The target is a SnoaL-like protein from Alcaligenaceae.

Target sequence: MPQHLNSRHDAALRECESIALQFMAHFDARNYEEAAKLFAPDGIWHRADISIRGREDFLKHMGARPPGIFVRHVITNLLARRTDQETIRVDSYVTVYRHDFAGDPVLPATLHSPDVVGRYTDVFRQVGGNWLLQEKSVSIDFKR

Starting minibinder sequence: MKFSSSSEKKLYKLISKYAEEKLKDSEVRGIYLKIDGKSGEYRLKLVFKKKDEISLFESKISKEDYELLKDFINSEEGQELMRKLFKKDY

Predicted structure:
């Protein structure tokens, strides 16, 4: 009976959904070191414009971000499933809101229409007892 | 320098007084305004790209021009321009 691979009681499914949320929360908070630790060392983020390959490459790209960019990745409709003993896939929707501040942020920011509404496919692998993001990919459904 | 939109022309007109030499051969990739905590001076910071080289430019700016740039960046037109000037985050 193969039913246990995708059991609703599989704690790793909830853990990977939580990691997907944590990554975007850290990214939005500019906690880049913490966000990088959620990737596998050679993990890949296939963004809409470029692919970021590995933790070191991630931190280099984040160091170049202007401090005035204010962004929120609203993650919804998370659905995890185990694809084998060491691999979990999390699908989700992402809605990206953005405002560019000229200087220090002053909240609340002006609300604009979202930059995109899309889908993330997050592939997690278990390495040394830890679930790490091995690959993150986006598909754009709506664009500003 | 070629401008792809009227919003780029407006931005360059506002900053040309301060960054004329850099604007001759470099593209603007970021804008920051600040008030220096020690001196109280209004400051303009620009991120420039020339080929594969990124550089930071900084200049003292008048209060009047500081407010004009701040208002432009906060406008709908300015927000669309900022999206063109920087990488996607998704």
């Amino acid at each position: 009976m193969p039913q246990h691979l995708n059991s609703r009681h599989d704690a790793a499914l909830r853990e990977c959904e939580s990691i997907a949320l944590q990554f975007m929360a850290h990214f939005d908070a500019r906690n880049y070191e913490e966000a990088a630790k959620l990737f596998a060392p050679d993990g890949i983020w296939h963004r809409a414009d470029i692919s970021i390959r590995g933790r070191e490459d991630f931190l280099k790209h984040m160091g170049a971000r202007p401090p005035g960019i204010f962004v929120r990745h609203v993650i919804t409709n998370l659905l995890a499933r185990r694809t084998d003993q060491e691999t979990i896939r999390v699908d989700s929707y992402v809605t990206v809101y953005r405002h560019d501040f000229a200087g220090d942020p002053v909240l609340p920011a002006t609300l604009h229409s979202p930059d995109v509404v899309g889908r993330y496919t997050d592939v997690f692998r278990q390495v040394g007892g830890n679930w790490l993001l091995q690959e993150k990919s986006v598909s754009i459904d709506f664009k500003r | 320098m070629k401008f792809s939109s009227s919003s780029e022309k407006k931005l360059y007109k506002l900053i040309s007084k301060y960054a004329e030499e850099k604007l001759k051969d470099s593209e603007v990739r970021g804008i920051y305004l600040k008030i220096d905590g020690k001196s109280g001076e209004y400051r303009l910071k620009l991120v420039f790209k020339k080929k594969d080289e990124i550089s930071l430019f900084e200049s003292k700016i008048s209060k009047e021009d500081y407010e004009l740039l701040k208002d432009f960046i906060n406008s709908e037109e300015g927000q669309e321009l900022m999206r063109k000037l920087f990488k996607k985050d998704y």

Every binding outcome here is judged from the interface of a predicted structure, so both structures and outcomes are computed rather than measured.

Round 1 makes two mutations in the binder's third helix, Q79L and R83S. Gln79 hydrogen-bonds to target His99 and the backbone of Asp100, while Arg83 forms a salt bridge with target Asp115. Computed binding goes down sharply, and the variant has no reliable placement on the target. Leucine cannot make side-chain hydrogen bonds and serine is short and uncharged, so either change could be responsible. The starting design remains the parent sequence, which is replaced only when a variant improves on it.

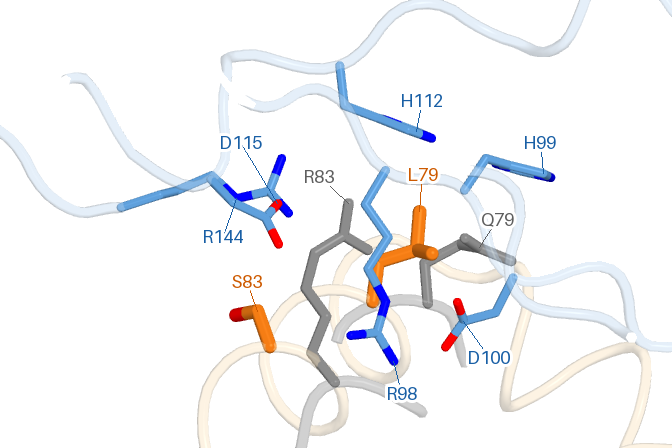
Q79L and R83S near target His99, Asp100 and Asp115, with old side chains gray, new ones orange and target residues blue. Only one of the repeated predictions is pictured each time, with dashes for its possible hydrogen bonds; the text counts only contacts that most of the models share.

Round 2 tries K22E in the first helix, where Lys22 has no lasting contact with the target. Computed binding is essentially unchanged. Glu22 also stays clear of the interface, which probably explains why the charge reversal is tolerated. The parent sequence keeps its lysine.

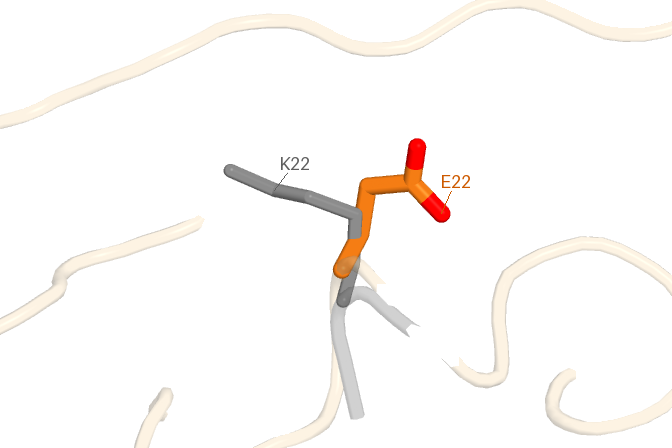
K22E, with the old binder overlaid on the new pose and no target residue near enough to draw.

Round 3 combines I73D and K88E. Ile73, in the second helix, rests against target Ala102, and Lys88, in the C-terminal tail, hydrogen-bonds through its backbone to target Arg47 and Asp49. Computed binding goes down by a wide margin, leaving the pose uncertain. Asp73 may be too polar for its nonpolar neighbor, and Glu88 may be repelled by target Asp49.

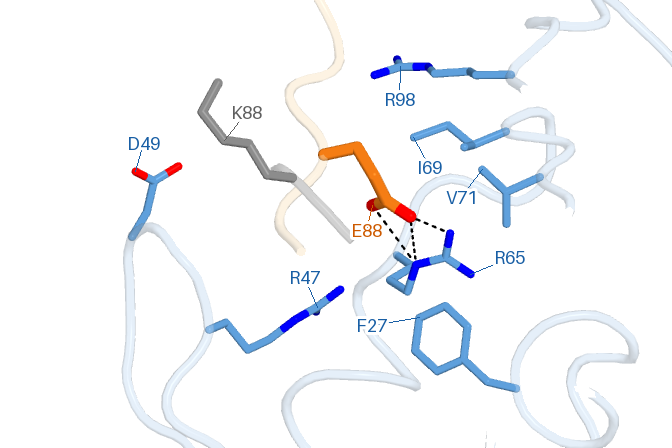
K88E with target Arg47, Asp49 and Arg65.

Round 4 pairs L33F with F86M. Leu33, on the first strand, touches target Ala102 and shares a backbone hydrogen bond with it. Phe86, in the tail, lies against target Arg65, Pro66 and Ile69. Computed binding goes down steeply. Both replacements are hydrophobic, so shape may matter, but the modelled complex is too uncertain to show how.

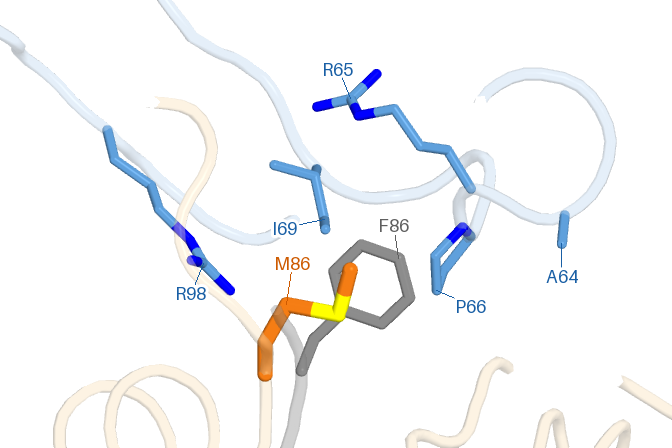
F86M beside target Arg65, Pro66 and Ile69.

Round 5 places R29L and L33W on the first strand, where Arg29 grazes target Pro66 and Leu33 meets target Ala102. Computed binding goes down, and no dependable pose emerges. The large indole might disturb the backbone pairing with Ala102, although its effect cannot be separated from the loss of the arginine.

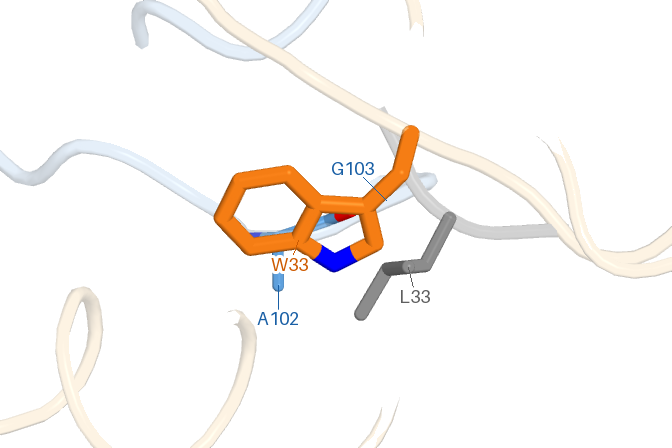
L33W next to target Ala102 and Gly103.

Round 6 alters the tail with F86V and Y90K. Phe86 contacts the target around Pro66, and Tyr90 nestles among target Ala48, Val96, Val116 and Ile140. Computed binding goes down heavily, with no trustworthy set of new contacts. A charged lysine seems poorly suited to those nonpolar residues, and valine offers less packing surface than phenylalanine.

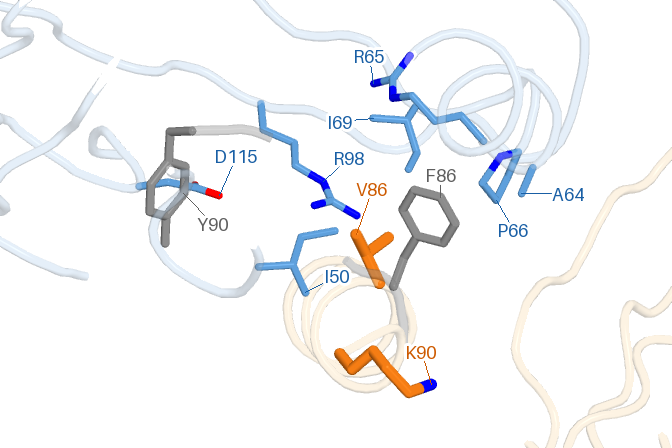
F86V and Y90K overlaid on the parent's pose, with target Arg65, Pro66, Ile69 and Arg98.

Round 7 tests Q79F with F86M. Gln79 lies against target His99, Asp100 and His112, and Phe86 against target Arg65, Pro66 and Ile69. Computed binding goes down sharply, and the binder's position becomes unclear. Phe79 cannot supply the amide's hydrogen bonds, but F86M, shared with round 4, is an equally plausible cause.

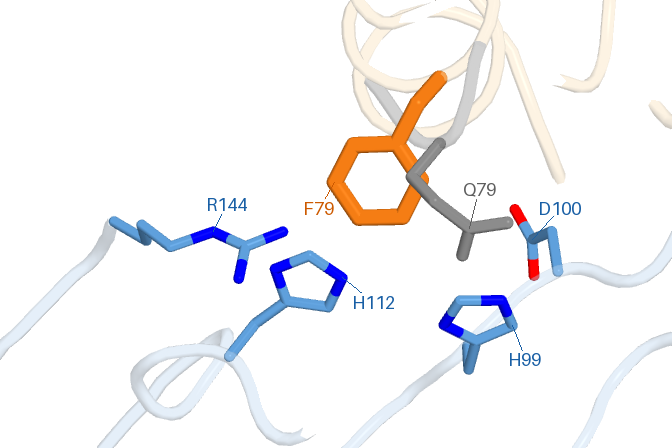
Q79F among target His99, Asp100 and His112.

Round 8 brings E80Y and R83I to the third helix. Glu80 forms a salt bridge with target Arg144, and Arg83 with target Asp115. Here computed binding goes down. The pose is unresolved, but removing complementary charges from this charged patch is a reasonable explanation.

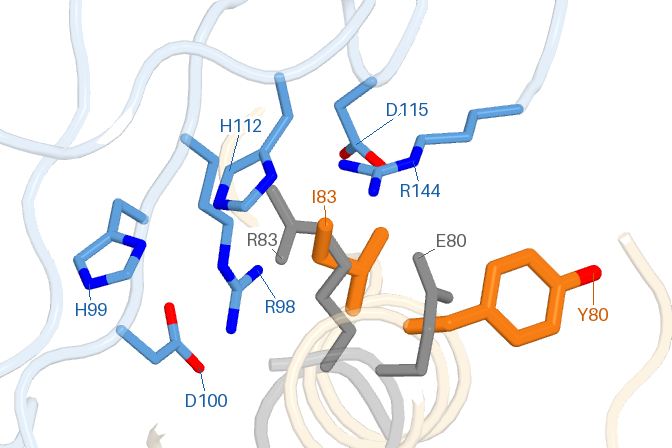
E80Y and R83I near target Arg98, Asp115 and Arg144.

Round 9 introduces I31W and L33V on the first strand. Ile31 only brushes target Ala102, which Leu33 contacts more fully. Computed binding goes down, again without a reliable pose. Added bulk at position 31 or a shorter, branched side chain at 33 could shift the strand.

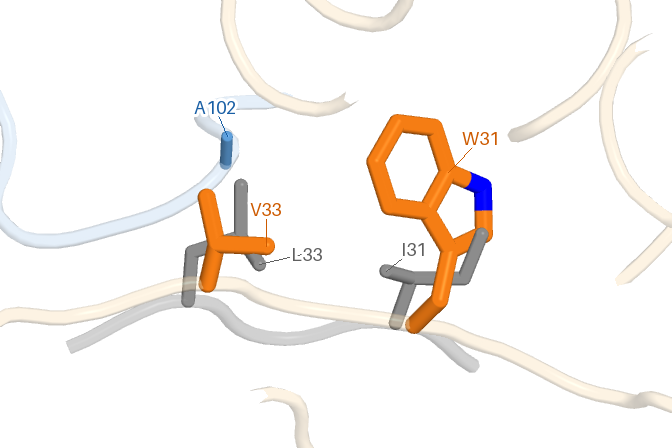
I31W and L33V overlaid on the parent's pose beside target Ala102.

Round 10 makes L33I and Q79M, changing the leucine beside target Ala102 and the glutamine that bonds to target His99 and Asp100. Computed binding goes down greatly, and the new contacts cannot be assigned. Side-chain size changes little, which points tentatively to the lost amide or the altered branching.

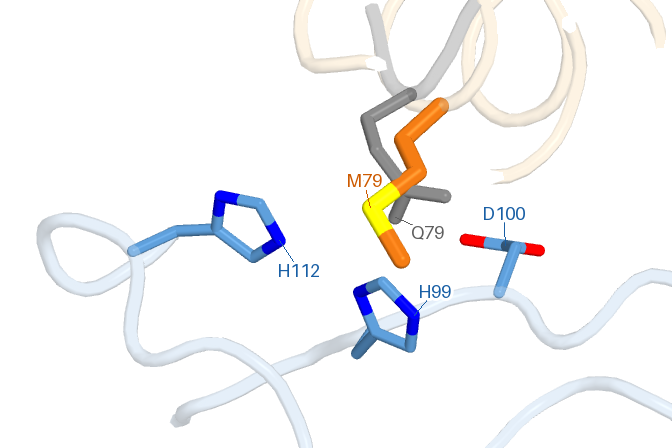
Q79M overlaid on the parent's pose, with target His99, Asp100 and His112.

Round 11 combines R29Y and K88P. Arg29 lightly touches target Pro66, while Lys88 bonds through its backbone to target Arg47 and Asp49 and sits near the like charge of target Lys143. Computed binding goes up. Tyr29 still only grazes Pro66, and Pro88 keeps the backbone bond to Arg47 and the packing against Asp49. Binder Tyr32 gains packing against target Asp104. Proline might stiffen the tail or relieve repulsion, but the contacts do not reveal which mutation helps. Both enter the parent sequence.

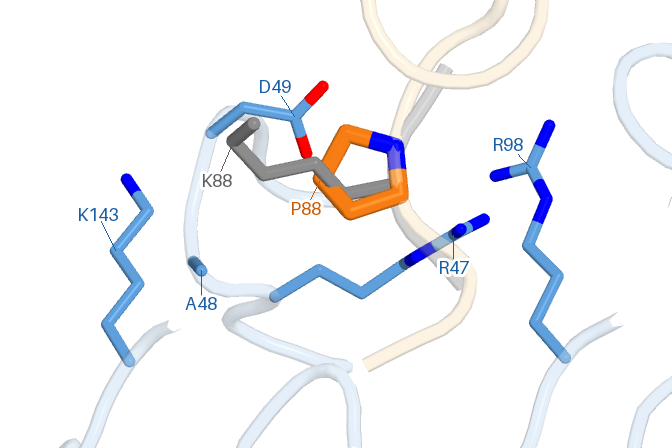
K88P with target Arg47, Asp49 and Lys143.

Round 12 tries I54V and K87M. In the current parent sequence, Ile54 on the third strand touches target Ala64, and Lys87 in the tail leans on target Asp49. Computed binding goes up, and both mutations are carried forward. Val54 now meets target His61, while Met87 lies against target Arg65 and Ile69 and bonds through its backbone to target Arg98. Binder Tyr29 gains a hydrogen bond to target Asp49 and packing against Ile50, although binder Tyr32 loses its hold on target Asp104. A flexible, uncharged methionine plausibly suits Ile69 and the aliphatic stem of Arg65, but Val54 may contribute too.

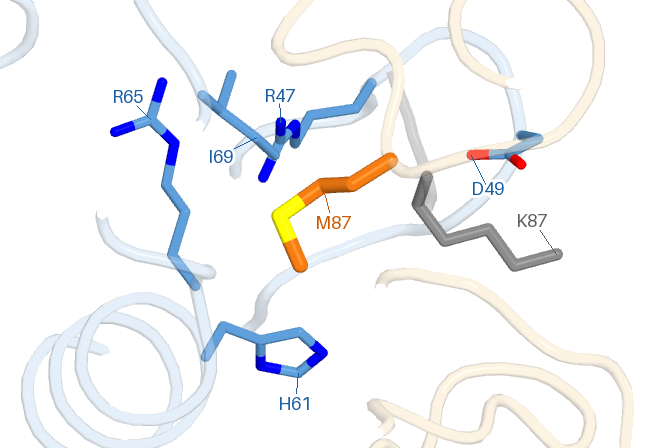
K87M with target Asp49, Arg65 and Ile69.

Round 13 makes the single mutation D89H. Asp89, in the tail, forms salt bridges with target Arg47 and Arg65, touches Phe27 and bonds through its backbone to His73. Computed binding goes down sharply. His89 still hydrogen-bonds to both arginines and keeps the backbone bond, but the salt bridges and the Phe27 contact disappear. This site appears to need a compact negative charge, for which hydrogen bonding is no substitute.

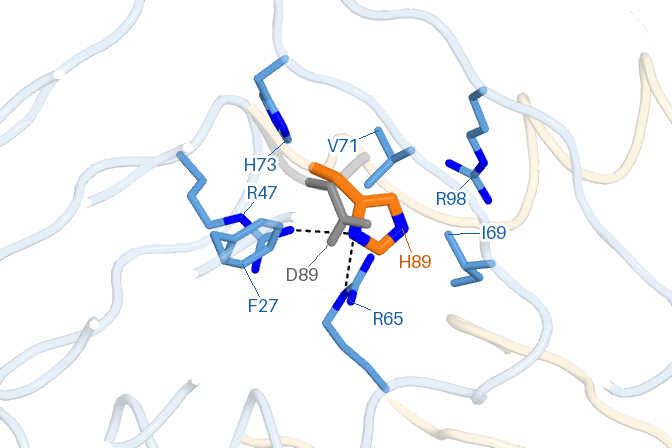
D89H among target Phe27, Arg47, Arg65 and His73.

Round 14 pairs L56F with Y90F. Leu56, on the third strand, rests on target Ala64, and Tyr90 occupies the target's nonpolar patch around Val96. Computed binding goes down a long way. Phe56 makes no persistent target contact, whereas Phe90 retains the tyrosine's packing and its backbone bond to target Ala48. The salt bridge from binder Lys49 to target Asp49 is also lost. A poor fit at position 56 is plausible, but a role for the missing hydroxyl cannot be excluded.

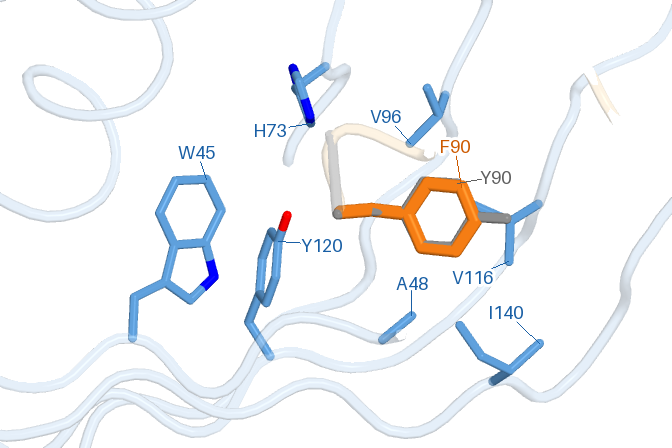
Y90F with target Ala48, Val96, Val116 and Ile140.

Round 15 changes the same leucine beside target Ala64, this time with L56K alone. Computed binding holds about level, and the parent sequence keeps Leu56. Lys56 still touches Ala64, suggesting that its aliphatic stem can do the leucine's job.

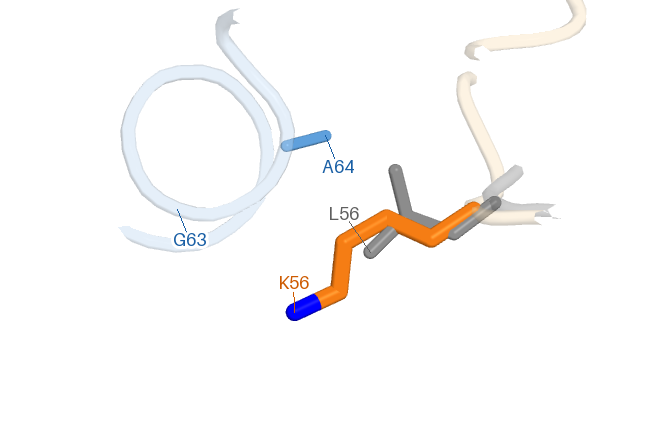
L56K beside target Gly63 and Ala64.

Round 16 applies P88K, restoring the original lysine where proline rests against target Asp49. Computed binding goes up, and Lys88 joins the parent sequence. It keeps the packing and adds a backbone hydrogen bond to Asp49, plausibly because lysine has the backbone NH that proline lacks. Its positive charge may also suit the aspartate. Among other shifts, binder Lys70 reaches target Ala102 and binder Arg83 bonds to the backbone of target Arg144. The gain in round 11 may therefore owe more to Tyr29, although the surrounding sequence now differs.

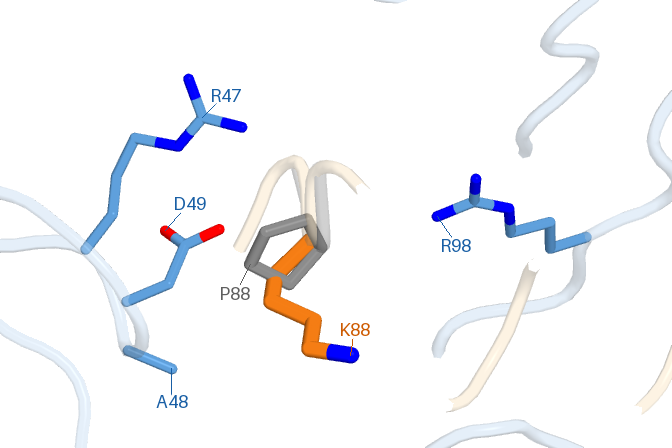
P88K near target Arg47, Ala48 and Asp49.

Round 17 tests N74F and F86V. Asn74, in the second helix, skims target Ala102, and Phe86 now only brushes target Asp49 and Arg98. Computed binding goes down steeply. Phe74 grazes target Phe101, Val86 contacts target Ile69, and binder Arg83 trades its bond to target Arg144 for a salt bridge with Asp115. These contacts do not explain so large a loss.

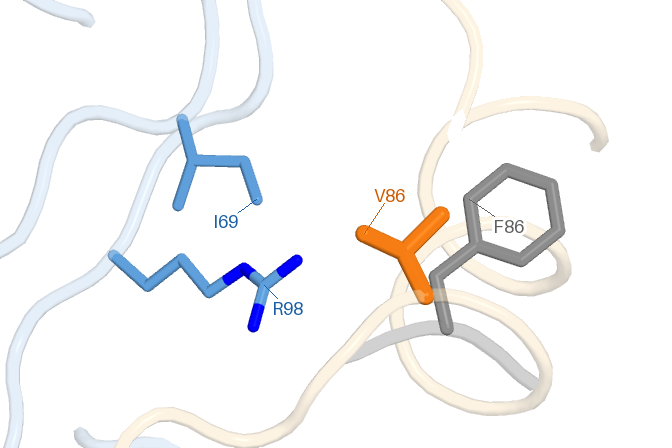
F86V with target Ile69 and Arg98.

Round 18 makes I31L and Y32W on the first strand. Ile31 is in slight contact with target Pro66, while Tyr32 lies against target Pro67 and Gly103 and hydrogen-bonds to Asp104. Computed binding stays much the same, so neither mutation is kept. Leu31 remains peripheral, and Trp32 spreads over Pro66 and Pro67 without the hydrogen bond. The new ring packing may offset that loss and the reduced packing at target Ala102.

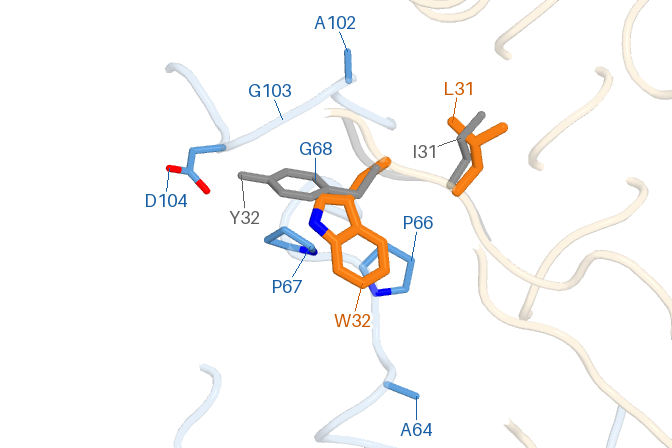
I31L and Y32W near target Pro66, Pro67, Gly103 and Asp104.

The best design is the parent sequence from round 16, which differs from the start by R29Y, I54V and K87M. Its computed binding is far above that of the starting design, and its interface is predicted with confidence.

Final sequence: MKFSSSSEKKLYKLISKYAEEKLKDSEVYGIYLKIDGKSGEYRLKLVFKKKDEVSLFESKISKEDYELLKDFINSEEGQELMRKLFMKDY

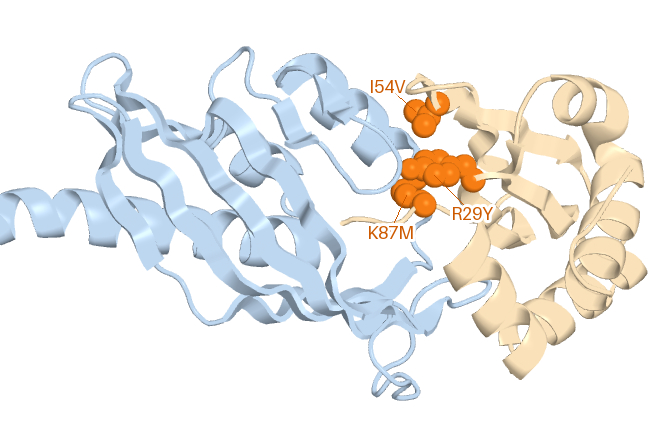
The final complex, with the target pale blue, the binder pale orange and the side chains changed from the start as orange spheres.

Against this target, the predictions favor a closely fitted binder tail. The clearest preference is for aspartate at position 89, between target Arg47 and Arg65. Position 88 does better with lysine, whose backbone bonds to target Asp49, than with proline. On either side, Met87 offers nonpolar surface to target Arg65, Pro66 and Ile69, and Tyr90 sets an aromatic ring against target Val96, Val116 and Ile140.

Beyond the tail, the favored binder places Tyr29 against target Asp49 and Ile50, Val54 against His61, and Leu33 against Ala102. Binder Gln79 supplies an amide to target His99 and Asp100, and Arg83 a long, charged side chain beside target Asp115. There is some freedom at position 32, where tyrosine or tryptophan covers target Pro67, and at 56, where leucine or lysine reaches target Ala64.

The predictions argue against removing the charge at position 89. They also disfavor variants with hydrophobic residues at 79, acidic residues at 73 and 88, phenylalanine at 56, or replacements for Leu33, Arg83, Phe86 or Tyr90, although these cautions rest on paired mutations whose separate effects remain unknown.